The starting design is a 67-residue minibinder that rests two helices and a loop against a mostly loop-covered face of its target, a cupin type-2 domain-containing protein from Bacillota.

Target sequence: MYITNLDTIKSAEVPQTGKAGIPISVKWLLGEPEGAPNYELRYLTFPVHASTLYHKHAWEHEVFIVKGQGILKTRHDEILLKDHDAILILPGEEHQLLNRSETDTFDIICVVPKGTRSFSCQCG

Starting binder sequence: GLRRSMRALAASMVRLGFPEQQFYDMYAYFAAQNGGNPSDAEVRKFADNLQRYLTRYEAFMARKARQ

Structure prediction before any mutation:
Amino acid sequence: MYITNLDTIKSAEVPQTGKAGIPISVKWLLGEPEGAPNYELRYLTFPVHASTLYHKHAWEHEVFIVKGQGILKTRHDEILLKDHDAILILPGEEHQLLNRSETDTFDIICVVPKGTRSFSCQCG
Amino acid sequence: GLRRSMRALAASMVRLGFPEQQFYDMYAYFAAQNGGNPSDAEVRKFADNLQRYLTRYEAFMARKARQ
């Protein structure tokens, strides 16, 4: 059994972000280093104007909006996101997450498969 | 060897519809996280993880095509 707290975990930066280059912070709460066999759990904080790359990859994301106002861009749609929305992004689906607030952070929890933290394009 | 495995992974990504540059970006990030010169064991773990997800993706797409 392993227990931690968001406030004690050190932030890292997501390695590649959208057009403005604004860093997105990540806190890896639970995963392979802690002995988790299947999943990695992370907390992402998007500052004002921050976005991920627009990309696709061979694994899924499970995303929960902790707080804030976001946009999910897909091939066909732009979907407004708000507190407590839950999103499943399937393998191969093109996606980008953006903070649409001019004043507040956009904070999400994201679950990705084991070992995917070693890949550069892991932003939810 | 390991070099052949890495070339095979890049080819598998392209075959499955992912940009070839994405493989090199993923490896560059991985290498930077491991001091720029990852051990053979670390590279093998990277390759095994990527192969696992490409294999799962291919199976997922095959199931979806039959529905």

The binder's G17, F18 and Q22 meet the target loop at K56 to A58, while its M26, Y29, F46 and L50 surround target F119. Further along helix 3, binder Y53, Y57 and F60 span the target surface from T116 to L90. Every structure and binding effect here is a computed estimate, not a measurement. Each variant is compared with the reference, the best design so far.

Binder Y57, in helix 3, lies against target A58, P91 and G92. Is Y57->K expected to improve binding?

Prediction: No, it makes binding far worse, and no reliable pose emerges. A flexible, charged lysine is probably a poor replacement for a ring covering this largely nonpolar patch.

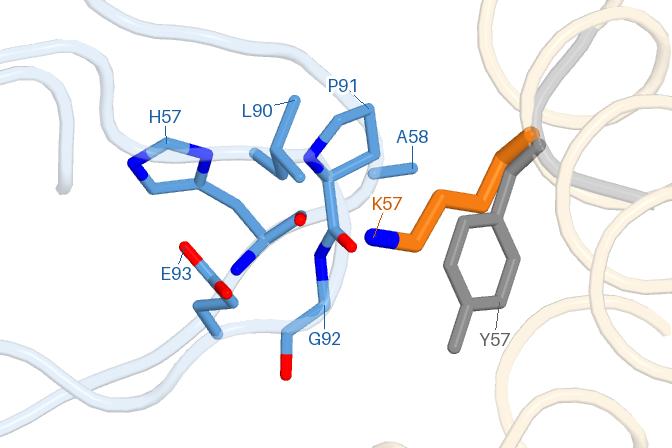
Y57->K overlaid on the reference pose near target A58, P91 and G92, with the old side chain gray, the new one orange and target residues blue. Throughout, dashed lines are the polar contacts of just the one model drawn; the discussion ignores those that don't recur across predictions.

Binder F30, in helix 2, only grazes target S118. Is predicted binding up, down or flat after F30->G?

Prediction: Flat, so the reference stays. Glycine still brushes S118, and binder Y53 picks up target F119. The phenylalanine ring apparently adds little.

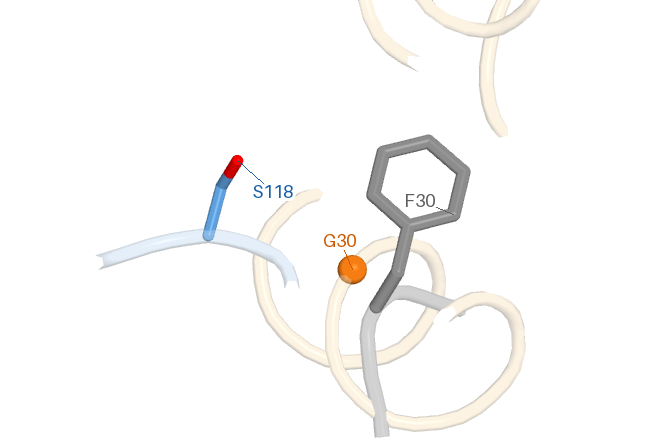
F30->G beside target S118.

In helix 2, binder Q22 hydrogen-bonds to the target's K56 backbone, and binder Y29 touches target P15, S118, F119 and S120. Should Q22->M with Y29->L hold the target more firmly?

Prediction: No, less firmly. M22 trades the hydrogen bond for contact with target H57, and L29 reaches only P15 and S120. Either loss could be responsible, and a new contact between binder Y53 and target F119 does not compensate.

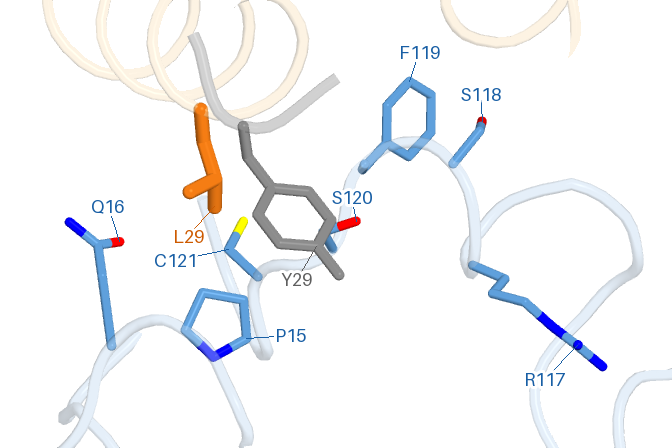
Y29->L near target P15 and S118 to S120.

The binder's loop residue F18 rests on target K56, H57 and A58, and its K45 forms a salt bridge with target E32. Should the variant with F18->E and K45->R bind worse than the reference?

Prediction: Yes, far worse, with no dependable placement. Arginine keeps the positive charge, so swapping a ring for an acid is the likelier cause, though neither mutation is tried alone.

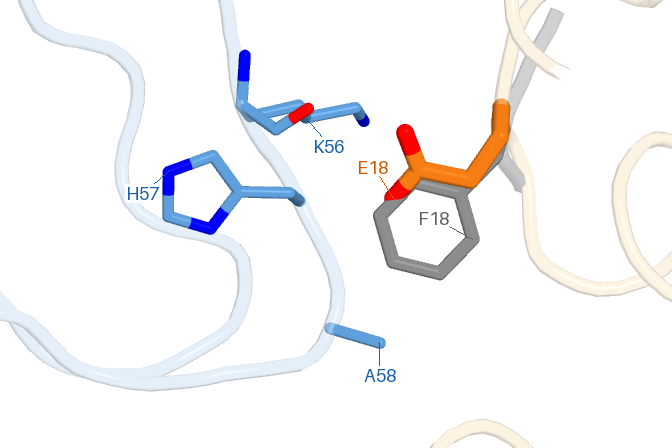
F18->E beside target K56, H57 and A58.

Binder Q22 offers a small amide to the backbone of target K56. Does Q22->Y improve modelled binding?

Prediction: No, it makes binding worse. Tyrosine keeps a hydrogen bond to that backbone and also leans on target H55, K56 and H57. These contacts do not explain the decline, but they show that touching more need not help.

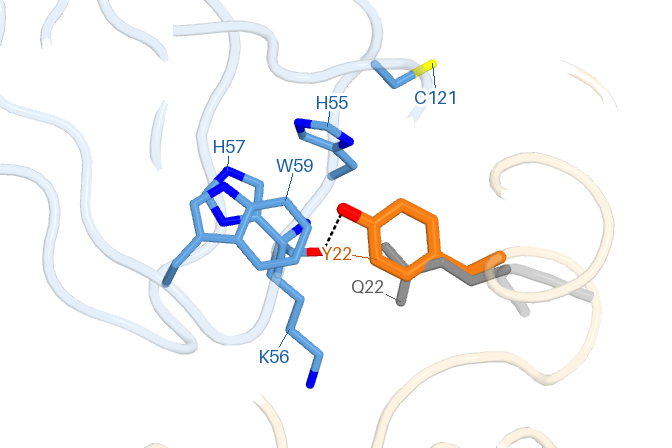
Q22->Y beside target H55, K56 and H57.

In helix 3, binder K45 pairs with target E32, while binder L54 scarcely reaches target A58. Up, down or flat: expected binding after K45->H and L54->Y?

Prediction: Sharply down, and the pose becomes uncertain. Histidine is shorter than lysine and mostly neutral, while tyrosine may crowd the interface or the binder's own core. The two effects cannot be separated.

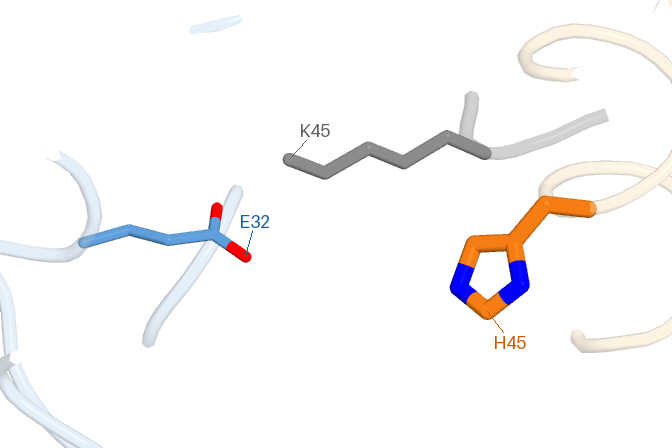
K45->H overlaid on the reference pose near target E32.

Binder Y29 spreads over target P15 and S118 to S120. Would Y29->F, which removes only the hydroxyl, be expected to grip more firmly?

Prediction: Yes, more firmly, and this variant becomes the reference. F29 keeps those contacts and adds target C121. The hydroxyl had no evident hydrogen-bond partner on the target, so a plain ring may settle in more easily.

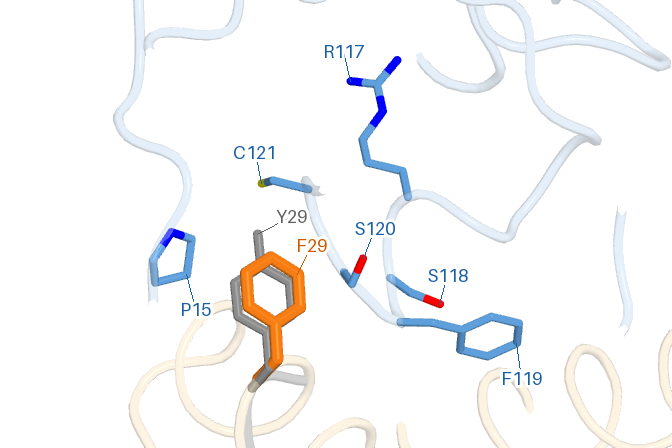
Y29->F among target P15 and S118 to C121.

Binder F18 covers target K56 to A58. Binder Y53 touches target W59, P113 and T116 and hydrogen-bonds to the K114 backbone. Should F18->V with Y53->W bind worse than the reference?

Prediction: Yes, far worse, and no convincing complex forms. Valine may be too short to cover its loop, tryptophan may be too bulky for its site, or both.

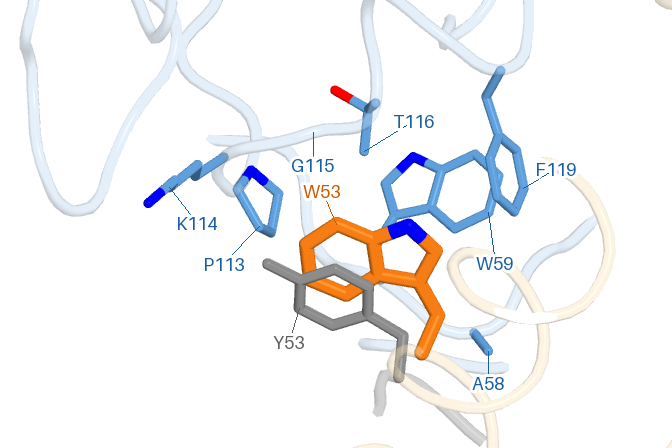
Y53->W near target W59, P113, K114 and T116.

Binder F30 sits at the fringe by target S118, and binder Y53 bonds to the target's K114 backbone amid W59, P113 and T116. Do F30->Y and Y53->H improve predicted binding?

Prediction: Yes, and both join F29 in the new reference. Y30 now presses on S118. H53 keeps the K114 bond and touches target T116 and F119, giving up W59 and P113. Binder N49 gains contact with target G115 and a hydrogen bond to its backbone, while binder K45 loses its salt bridge. The smaller ring may let helix 3 seat better, but neither mutation can be credited alone.

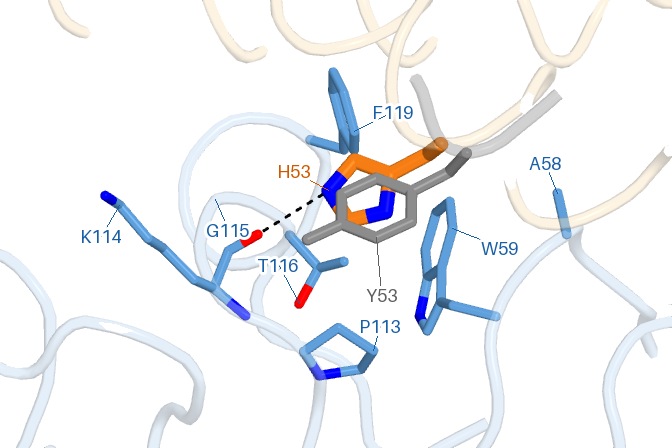
Y53->H near target K114, G115, T116 and F119.

Binder F46 and N49 both touch target F119, and N49 also bonds to the target's G115 backbone. Is computed binding up, down or flat after F46->L and N49->K?

Prediction: Down. L46 still meets F119, and K49 forms a salt bridge with target E32 and a hydrogen bond to S118. Binder Q33 and H53 also gain contacts. Losing the ring or the G115 bond may outweigh all of this.

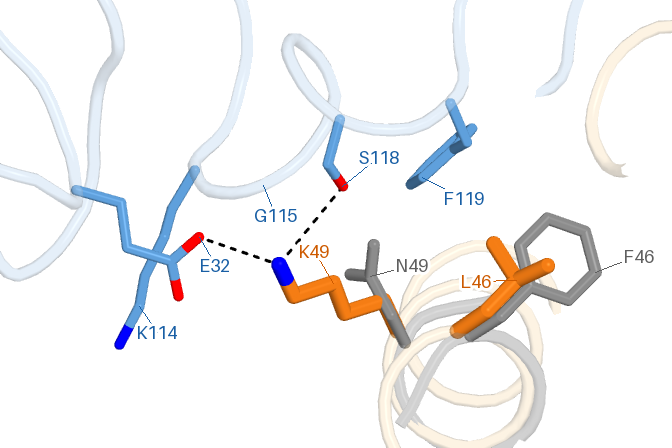
F46->L and N49->K near target E32, G115, S118 and F119.

Binder F46 sets its ring against target F119. Should F46->M on its own leave the target more firmly bound?

Prediction: No, less firmly. Methionine still touches F119, and binder H53 gains target W59. As with leucine, the contact survives, which suggests that a flat aromatic face suits F119 better than an aliphatic chain.

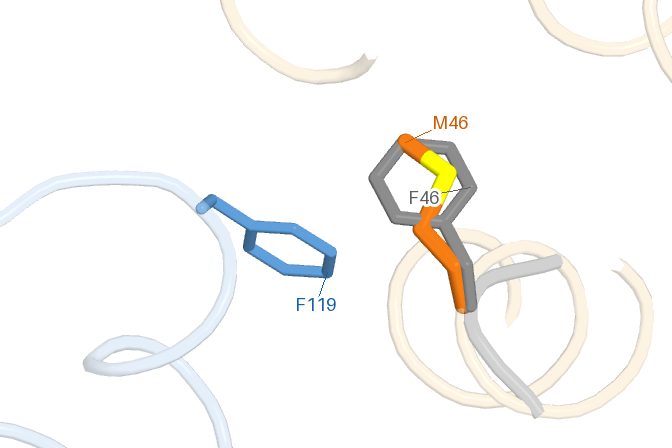
F46->M beside target F119.

In the current reference, binder R56 forms a salt bridge with target E60, and binder Y57 covers target A58, P91 and G92. Is the variant with R56->L and Y57->W expected to bind worse?

Prediction: Yes, far worse. W57 covers the same patch, but L56 makes no lasting target contact, and binder N49 lets go of target G115. Gains elsewhere, including the restored bridge from binder K45 to target E32, fall short. The missing charge, the larger ring or both could be to blame.

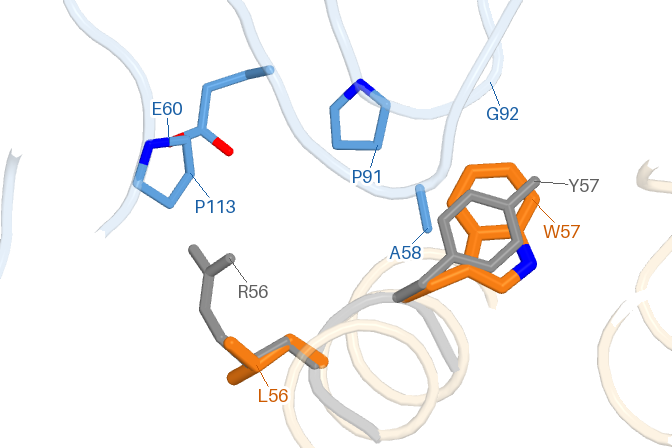
R56->L and Y57->W near target A58, E60, P91 and G92.

Binder Q22 and H53 hydrogen-bond to the target backbone at K56 and K114 respectively, and H53 also touches target T116 and F119. Do Q22->V and H53->K improve modelled binding?

Prediction: No, they make it far worse, leaving no trustworthy pose. Valine's side chain cannot hydrogen-bond and lysine has no ring, so two anchors may fail together.

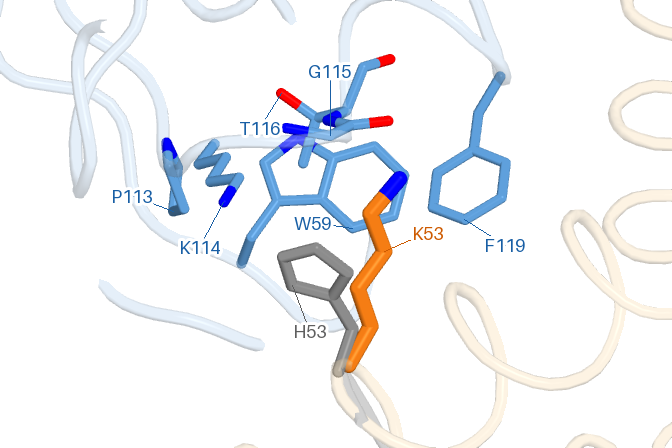
H53->K overlaid on the reference pose near target K114, T116 and F119.

Binder F29 now lies along target S118 to C121. Up, down or flat: predicted binding after F29->R?

Prediction: Down. Arginine leaves that stretch for target P15 and Q122, and binder N49 loses target G115, although binder H53 gains target W59. A long, charged chain seems unable to replace the ring's close fit.

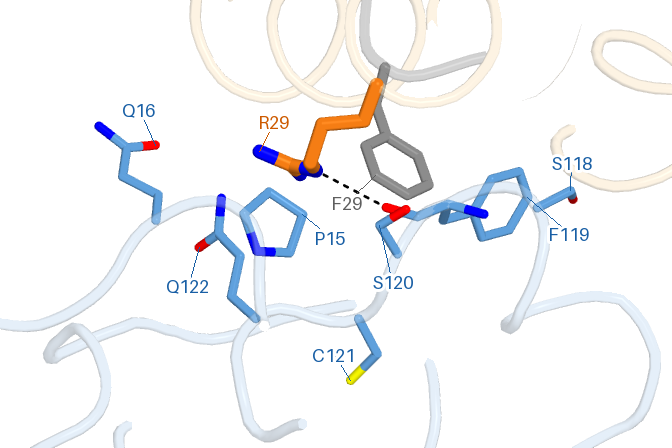
F29->R near target P15 and S118 to Q122.

Binder G17 hydrogen-bonds through its backbone to target K56, and neighboring F18 rests on target K56 to A58. Should G17->D with F18->M give a firmer hold?

Prediction: No, a far weaker one, with the binder's position unresolved. Glycine may permit a turn that aspartate strains, and methionine lacks the flat ring. Either could unseat the loop.

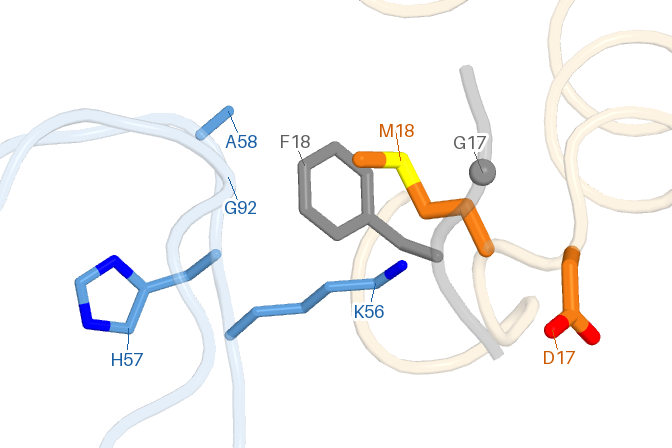
G17->D and F18->M near target K56, H57 and A58.

Binder F29 lines target S118 to C121, while binder Q33 just skims target R117 and S118. Should F29->R combined with Q33->K bind worse than the reference?

Prediction: Yes, worse. R29 touches target P15 and S120 and hydrogen-bonds to Q16. Binder K33 and R52 bond to the target backbone at R117 and K114 respectively. These polar links apparently cannot make up for the lost ring.

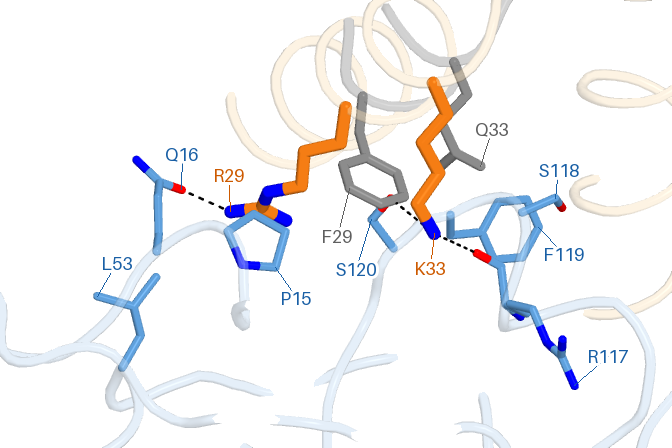
F29->R and Q33->K near target P15, Q16, R117 and S120.

The best design overall carries Y29->F, F30->Y and Y53->H. It is predicted to bind far better than the start, with a confidently modelled interface.

Final binder sequence: GLRRSMRALAASMVRLGFPEQQFYDMYAFYAAQNGGNPSDAEVRKFADNLQRHLTRYEAFMARKARQ

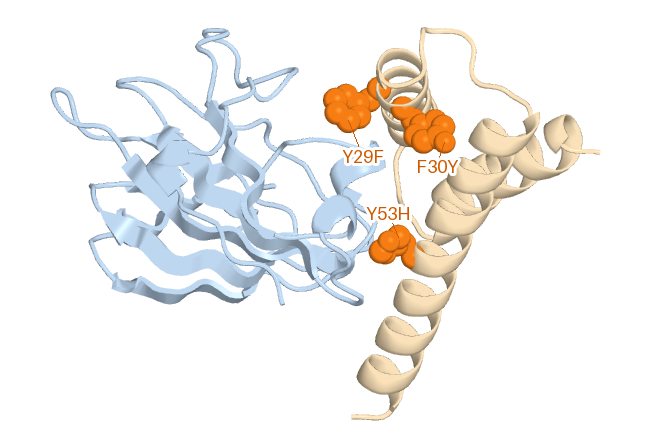
The final complex, with the target pale blue, the binder pale orange and side chains that differ from the start as orange spheres.

For this target, the predictions favor a nonpolar collar around its F119, built from binder M26, F29, F46 and L50, with phenylalanine preferred at 29 and 46. They also favor rings at binder F18 over target K56 to A58, and at binder Y57 over target A58, P91 and G92, with binder F60 alongside on target L90 and P91. The case for F18 rests on paired mutations, and M26, L50 and F60 are never varied.

The favored polar contacts mostly involve backbone atoms: binder G17 and Q22 to target K56, binder N49 to target G115, and binder H53 to target K114. Histidine at 53 is favored in company with tyrosine at 30, a position that also tolerates glycine. Binder R56 supplies a salt bridge to target E60, whereas the bridge to target E32 appears dispensable.

The predictions argue against charged replacements for the rings at binder positions 29 and 57, aliphatic ones at 46, and tyrosine at 22. Variants that alter F18 or put tryptophan at 53 or 57 also fare badly, though always alongside another mutation. Extra contacts seem worth little when they cost a well-fitted ring or a backbone hydrogen bond.